Antibody Fv designs against a MoaD/ThiS family protein from a Solirubrobacterales bacterium

Target sequence: MEVRIRLGSGIARFAKAPMLRLELPAGATVDDVYERLAAGHPELAPALRSALPVLRGVHVERGRQLAHGDEVALLAPVAGG

Starting heavy and light chains, each numbered sequentially: VH: QVQLQQSGAELVKPGASVKLSCKASGYTSTDSFYYWVKQRPGQGLEWIGEIYTYDDETNFNEKFKSKATLTVDKSSSTAYMQLSSLTSEDSAVYYCTRVDWDTYWGQGTLVTVSA VL: DIQMTQSPASLSVSVGETVTITCRASENIYKNLAWYQQKQGKSPQLLVYAASNLADGVPSRFSGSGSGTQYSLKINSLQSEDFGSYYCQHKDSDGETFGGGTKLEIK

The two are predicted to dock like this:
């Protein structure tokens, strides 16, 4: 299944892209997104440790199961926000 | 669908400057990267540099650092590249790209530097 | 900086043949490699992203493979519309690097 990843500016700067596509097994979770991104984009690993996942405008836990065409935002925490 | 429309062909004299434009539409990201690529006739692709629309941060191929200047006008969704001190070596097609879900390419702008 | 060495530089083949184009990176690029097709007078078009994923609308006769420093683009049963130039590309935080290109010509 294909999942779309939006990156907050603090993460996108290192990826040199605001968005990524990932191919994941059916039944994959948000945690699988982090694992796949870290494996394929080692430059993102520090930013990923503090990144917060958002699905359809709501923060979700890493165990959340994903479906084909889901769009997950990964946002850096806002310090004073 | 993301579309990039580049400005028309330029015929310029050695020593002059030229400013190329790239207007984007249909993108879903508020901020992204524009990349510029040079291709001389019959030659391969050369990356010139990039600009991040979030804060206008630029990064250049060292070969082009003194040749190219990149800017963005977010209100018009237009990226610009200025090429200075033109020589015949600068005669090429110049592509702009914008990253969205994929990298999207403009149609290219031919620059011909002729005495 | 990462260097991308693409081979062959040119290839003369007939319709229906199978073609393999290779790209070697100077260090591990973790499958962060794309393949582009450029037809004469046109802008490059994405064929493959992340080493092995076909872009939308790309025929299944195209396939990408590889890991580490070695990557390949394979075209099975070449069609007349497949002639043109092919480029590998790597992008990272330092910028973009293109391979030198492969010109695919009709024999």
């Amino acid at each position: 299944m294909e999942v779309r990843i939006r990156l907050g500016s603090g993460i996108a700067r290192f990826a040199k892209a605001p968005m990524l596509r990932l191919e994941l097994p059916a039944g994959a979770t948000v945690d699988d997104v982090y694992e796949r991104l870290a494996a394929g984009h080692p430059e993102l690993a520090p930013a990923l440790r503090s990144a917060l996942p958002v699905l359809r405008g709501v923060h979700v836990e890493r165990g959340r199961q994903l479906a084909h065409g889901d769009e997950v935002a990964l946002l850096a925490p806002v310090a004073g926000g | 669908q993301v579309q990039l429309q580049q400005s028309g062909a330029e015929l310029v004299k050695p020593g002059a400057s030229v400013k190329l434009s790239c207007k984007a539409s249909g993108y879903t990201s508020t901020d992204s990267f524009y990349y510029w690529v040079k291709q001389r006739p019959g030659q391969g692709l050369e990356w010139i540099g990039e600009i991040y629309t979030y804060d206008d941060e630029t990064n250049f191929n060292e070969k082009f650092k003194s040749k190219a200047t990149l800017t963005v006008d977010k209100s018009s969704s237009t990226a610009y590249m200025q090429l200075s001190s033109l020589t015949s070596e600068d005669s090429a097609v110049y592509y702009c790209t914008r990253v969205d879900w994929d990298t999207y390419w403009g149609q290219g702008t031919l620059v011909t530097v002729s005495a | 900086d990462i260097q991308m060495t693409q081979s062959p530089a040119s290839l003369s083949v007939s319709v229906g043949e199978t073609v393999t184009i290779t790209c070697r990176a100077s260090e591990n690029i973790y499958k962060n490699l794309a393949w582009y097709q450029q037809k004469q007078g046109k802008s490059p078009q994405l064929l493959v992203y992340a080493a092995s994923n076909l872009a939308d609308g790309v025929p299944s006769r195209f396939s990408g493979s590889g890991s580490g420093t070695q990557y390949s683009l394979k075209i099975n049963s070449l069609q007349s519309e497949d002639f043109g130039s092919y480029y590998c590309q790597h992008k990272d935080s330092d910028g973009e690097t293109f391979g030198g290109g492969t010109k695919l010509e009709i024999k």

The structures were predicted and every binding outcome was inferred from them, with nothing measured.

Candidate 1. Heavy D100F with light N53W was predicted to be severely damaging. Heavy D100, in CDR-H3, had rested against target M19, while light N53, in CDR-L2, had only grazed target E23. Both changes put large aromatic rings in place of small polar groups, but the complex could not be modelled reliably, so neither ring's fit could be judged. The starting sequence remained the working design.

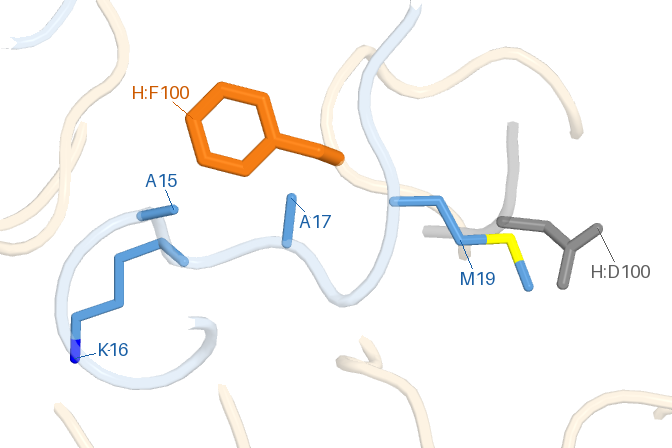
Heavy D100F overlaid on the earlier pose near target A15, K16, A17 and M19, with the old side chain gray, the new one orange and target residues blue. These views use one predicted model apiece and draw its polar contacts as dashes; the discussion ignores those that don't recur across predictions.

Candidate 2. With heavy W101T and light K91G, the Fv was far less likely to bind, by the model. Heavy W101 had covered target R4, I5, R6, M19 and E71. Light K91, in CDR-L3, had lain against target K16 and hydrogen-bonded to its backbone. No dependable pose emerged, perhaps because shrinking both side chains removed support from two parts of the site at once. Neither change was kept.

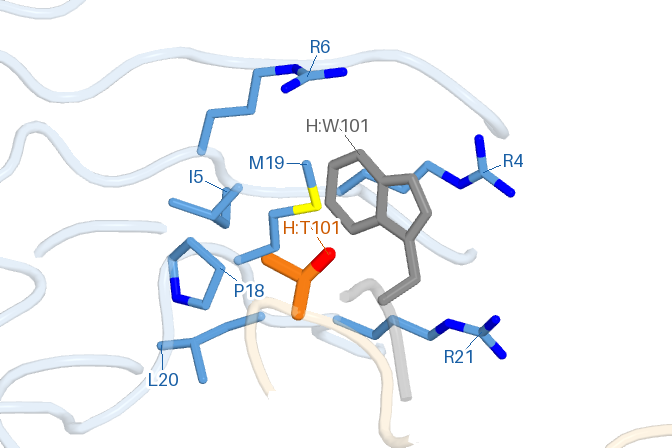
Heavy W101T overlaid on the earlier pose beside target R4, I5, R6 and P18 through R21.

Candidate 3. Heavy S29I/S32H/Y52N/D100L was computed to be highly unfavorable. The CDR-H1 serines had both contacted target P18, with heavy S29 also reaching target M19, as heavy D100 did. Heavy Y52, in CDR-H2, had leaned on target S9 and R13. Crowding near the proline or loss of the tyrosine ring could have been responsible, but the pose was too uncertain to tell, and the set was dropped.

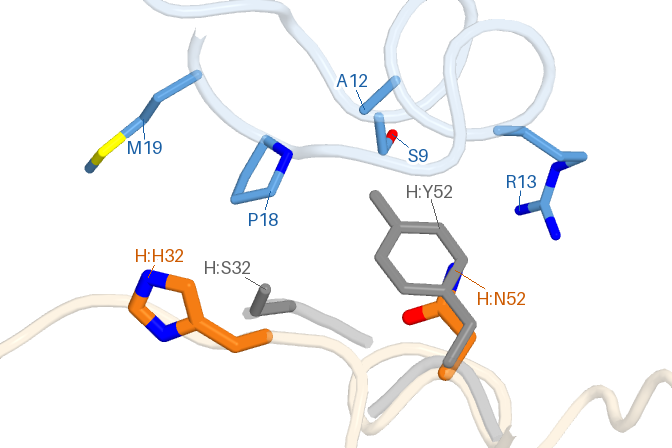
Heavy Y52N/S32H overlaid on the earlier pose, with target S9, A12, R13, P18 and M19.

Candidate 4. The modelled interface improved with heavy W101I and light Y49H. The isoleucine retained the tryptophan's contacts with target R4 and M19, gave up target I5, R6 and E71, and reached target R21. A compact hydrophobic side chain plausibly suited the methionine and the aliphatic stems of the arginines. At the light framework position, Y49 had hydrogen-bonded to target E2 and touched target R21, whereas H49 found no consistent partner. Heavy S32 and V99 also lost their packing against target P18, and heavy D100 loosened from target M19. These mostly lost contacts did not readily explain the gain. Both changes entered the working design.

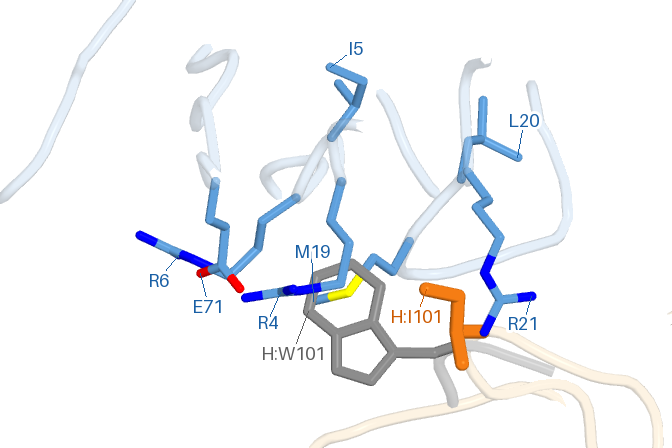
Heavy W101I among target R4, I5, R6, M19, L20, R21 and E71.

Candidate 5. Heavy D100F with light S93Y was predicted to bind much worse than the working design. Heavy D100 had by then only skimmed target P18 and M19, while light S93, in CDR-L3, had sat against target F14. A tyrosine may have been too bulky for the serine's place, though without a trustworthy pose the two changes could not be told apart. Both were discarded.

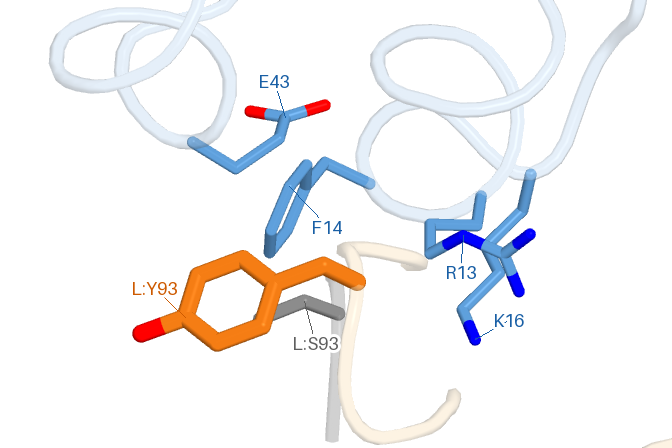
Light S93Y overlaid on the earlier pose near target R13, F14, K16 and E43.

Candidate 6. Heavy D100F with light N53W, now on the heavy I101 and light H49 background, was predicted to be tolerated, with essentially no net change. Heavy F100 settled against target P18 and M19, nonpolar partners well suited to a phenyl ring, and formed a main-chain hydrogen bond with that methionine. Light W53 reached target R36, where the asparagine had made no lasting contact. Heavy F33 gained target P18 and heavy I101 gained target L20, but light K91 lost its packing and hydrogen bond at target K16, which may have offset those gains. The contrast with candidate 1 showed how much this pair depended on its background. The working design stayed as it was.

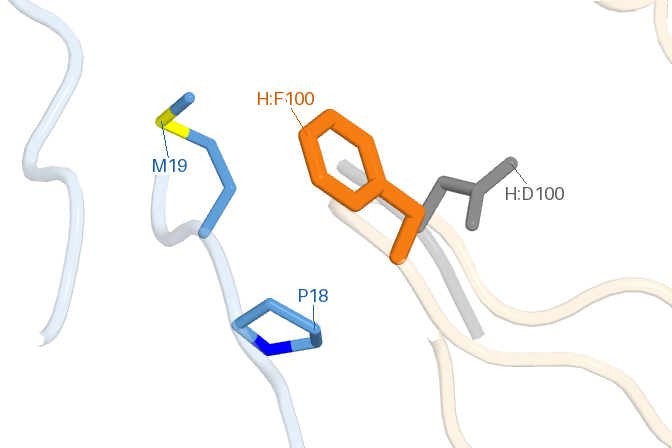
Heavy D100F beside target P18 and M19.

Candidate 7. Heavy Y54K together with light K91Y made the modelled interface deteriorate sharply. Heavy Y54, in CDR-H2, had rested on target S9, which the lysine scarcely reached. Light Y91 did not reproduce the old hold on target K16 and merely brushed target E43. Light Y30 also came off target P42, although heavy F33 and I101 again picked up target P18 and L20. Candidate 6 had lost the same light K91 contacts at no net cost, so the missing heavy-chain ring or the new light-chain bulk may have mattered too. The pair was rejected.

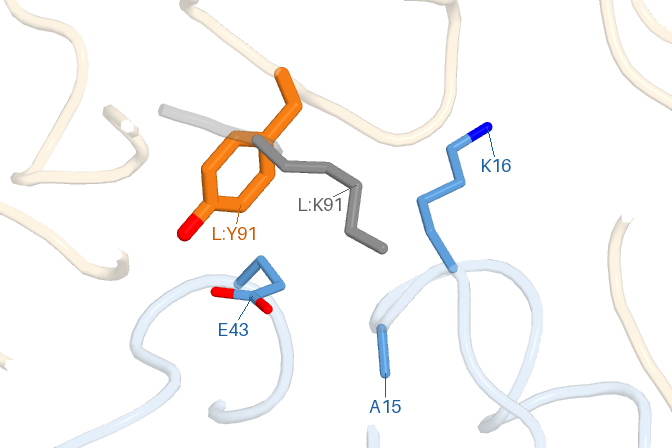
Light K91Y with target A15, K16 and E43.

Candidate 8. Heavy F33S with light S93T was computed to be strongly unfavorable and was not retained. Heavy F33, in CDR-H1, had spanned target A12, R13, K16 and A17, where a helix runs into a loop. Serine could hardly replace that broad nonpolar surface, making it the more obvious suspect. However, threonine also added a methyl group where light S93 had met target F14, and no reliable pose was available to assess either change.

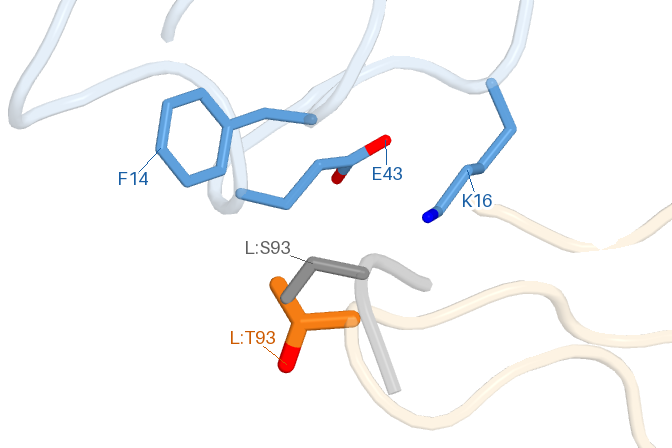
Light S93T overlaid on the earlier pose near target F14, K16 and E43.

Candidate 9. Combining heavy D102S with light Y30G left the Fv much less likely to bind, by the model. Heavy D102, in CDR-H3, had formed a salt bridge with target R21, whereas the neutral serine made only glancing contact. In CDR-L1, glycine gave up most of the tyrosine's contact with target P42. Heavy I101 gained target L20, but light K91 lost its hydrogen bond to the target K16 backbone. Removing the charge pair was a plausible cause, though it was not tested alone. Neither change was adopted.

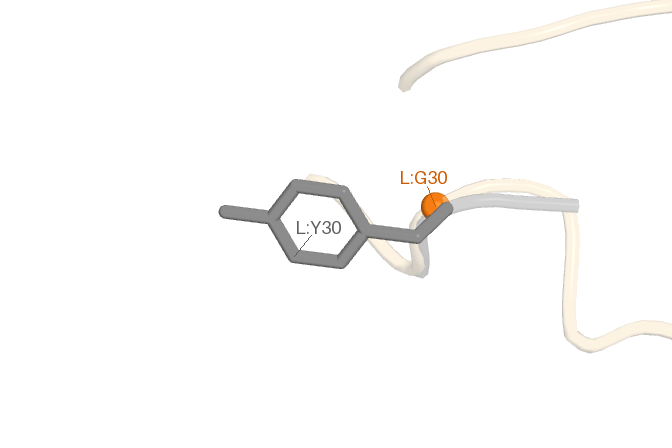
Light Y30G, with the old binder overlaid on the new pose and no target residue close enough to draw.

Candidate 10. Heavy I101V with light D92E was predicted to be very damaging. Valine shortened the side chain that had lain against target R4, M19 and R21, while glutamate lengthened a CDR-L3 residue that had been just within reach of target K16. Each change amounted to one methylene group, yet no credible pose remained, and the earlier contacts did not explain so large an effect. The working design was unchanged.

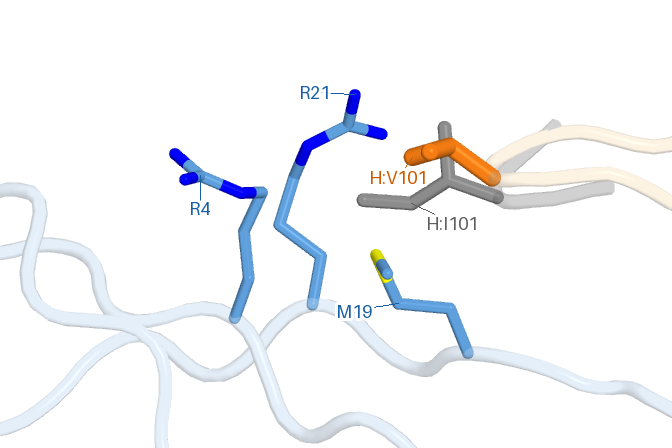
Heavy I101V overlaid on the earlier pose beside target R4, M19 and R21.

Candidate 11. Heavy D100F with light Y30G/N32S/N53W was predicted to be advantageous. Heavy F100 again covered target P18 and M19 and made the main-chain hydrogen bond. Light W53, replacing an unengaged asparagine, now lay along target R36, A39 and G40, a helical stretch whose small residues can admit a flat ring. Light G30 largely released target P42, and light 32 stayed peripheral, brushing target P42 and E43 instead of G40 and E43. Heavy F33 gained target P18, heavy Y52 exchanged target R13 for A12 and P18, and light K91 lost its hold on target K16.

Only light Y30G/N32S separated this candidate from candidate 6, so trimming CDR-L1 appeared helpful here, perhaps by letting the tryptophan seat more fully. It also suggested that light Y30G was not inherently harmful, despite candidate 9. All four changes were carried forward.

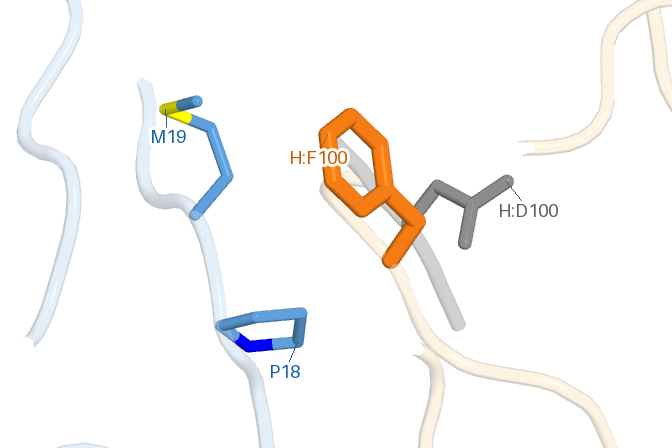
Heavy D100F next to target P18 and M19.

Candidate 12. Heavy Y54G/F100H/I101W with light D94R was predicted to bind worse. Glycine abandoned the tyrosine's contact with target S9. The more polar heavy H100 still met target P18 and M19 but lacked the main-chain hydrogen bond, and heavy W101 kept target R4, M19 and R21 while missing L20. Light 94 was marginal to target K16 as either residue, though arginine brought a like charge near it. Light S32 gained a hydrogen bond to target E43, and heavy Y52 lost target A12. Several small losses may have added up, and the set was not kept.

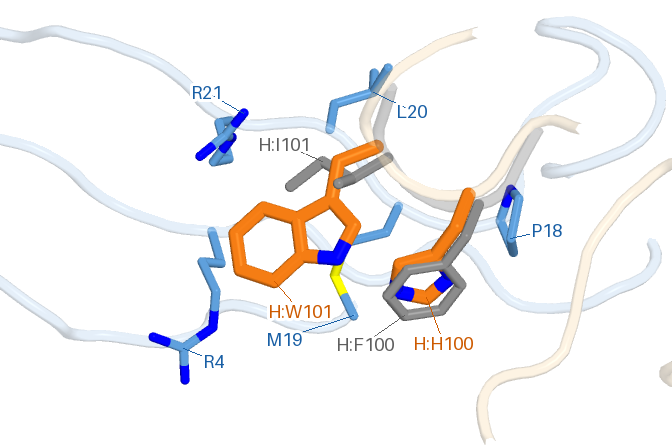
Heavy I101W/F100H with target R4, P18, M19, L20 and R21.

Candidate 13. After heavy Y52R and light G95E, the modelled interface deteriorated badly. Heavy Y52 had fitted against target S9, A12 and P18, an uncharged patch that probably suited a ring better than a flexible cation, especially with target R13 nearby. Light G95 had only skirted target K16, and a side chain there might have strained CDR-L3. With no convincing pose, both explanations remained tentative. The pair was dropped.

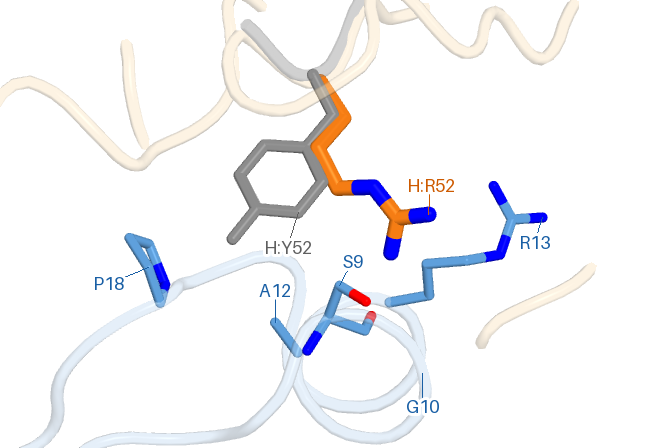
Heavy Y52R overlaid on the earlier pose near target S9, G10, A12, R13 and P18.

Candidate 14. Heavy T30D/Y35I, both in CDR-H1, was computed to be favorable. Heavy 30 had no persistent target contact before or after, and heavy I35 just reached target K16, which the tyrosine had not engaged. Light E96 gained packing against that lysine, while light D92 and S93 lost backbone hydrogen bonds to it. The smaller residue at heavy 35 may have allowed a rearrangement around target K16, but the contacts did not clearly account for the gain. Both changes joined the working design.

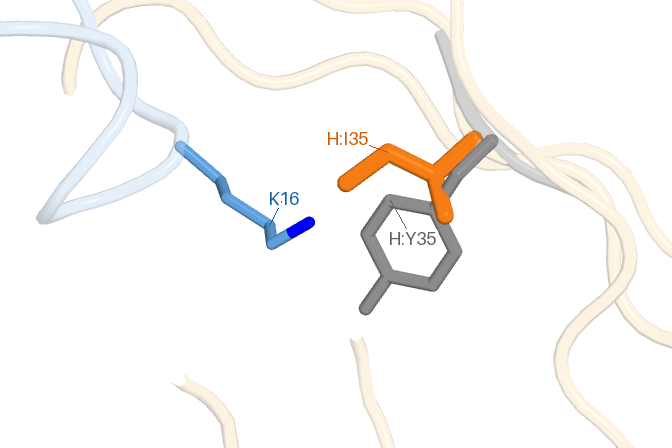
Heavy Y35I near target K16.

Candidate 15. Heavy F33E/F100W/I101W with light W53L was predicted to bind far worse. Glutamate placed a charge where heavy F33 had covered target A12, R13 and K16 through P18. Adjacent tryptophans enlarged the CDR-H3 residues that had followed target P18 through R21, and leucine removed the flat ring from target R36, A39 and G40. The pose could not be established, so no single change could be blamed, and none was kept.

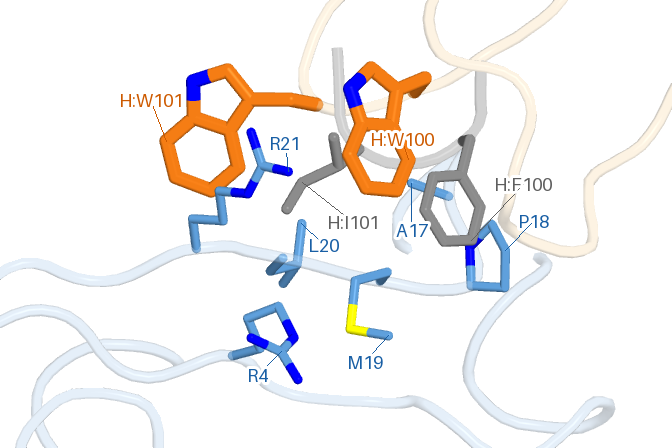
Heavy I101W/F100W overlaid on the earlier pose beside target R4 and A17 through R21.

Candidate 14 was the best design overall, with a confidently modelled interface, and was predicted to bind far better than the start. It carried heavy T30D/Y35I/D100F/W101I and light Y30G/N32S/Y49H/N53W.

Final sequences: VH: QVQLQQSGAELVKPGASVKLSCKASGYTSDDSFYIWVKQRPGQGLEWIGEIYTYDDETNFNEKFKSKATLTVDKSSSTAYMQLSSLTSEDSAVYYCTRVFIDTYWGQGTLVTVSA VL: DIQMTQSPASLSVSVGETVTITCRASENIGKSLAWYQQKQGKSPQLLVHAASWLADGVPSRFSGSGSGTQYSLKINSLQSEDFGSYYCQHKDSDGETFGGGTKLEIK

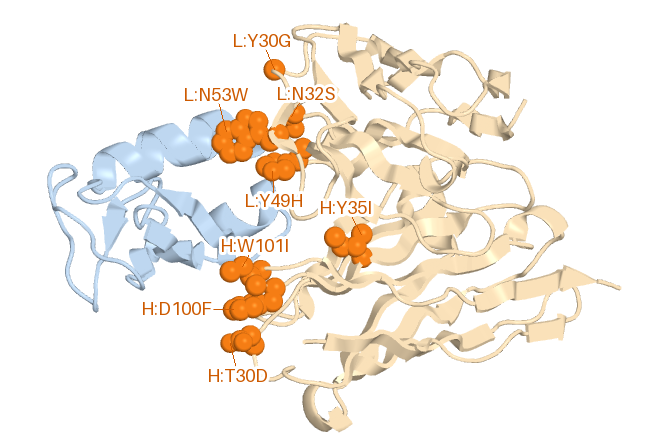
The whole final complex, with the target pale blue, the binder pale orange and side chains that differ from the start shown as orange spheres.

The predictions favored nonpolar coverage of the target from S9 to R21. Aromatic rings at heavy 33, 52 and 54 covered the target helix and the loop through P18, while heavy V99 met target A17. Phenylalanine at heavy 100 and isoleucine at heavy 101 followed target P18 through R21, supported by a main-chain hydrogen bond to target M19. Acidic side chains matched the target's positive charges: heavy D55 paired with target R13, heavy E50 with target K16, and heavy D102 with target R21.

On the light chain, the predictions favored tryptophan at 53 against target R36, A39 and G40, accompanied by small residues at light 30 and 32. Light H49 ended up hydrogen-bonded to the target G40 backbone, with light A50 against target G40 and P42. Light K91 bonded to the target A15 backbone and joined light E96 against target K16, while the small light S93 met target F14.

The predictions disfavored candidates that removed the rings at heavy 33, 52 or 54, neutralized heavy D102, shrank heavy I101 or returned it to tryptophan, replaced light K91, or enlarged light 92 through 95. Every change was tried alongside others, so these cautions applied to combinations, and a pair predicted to be damaging on one background could be tolerated on another.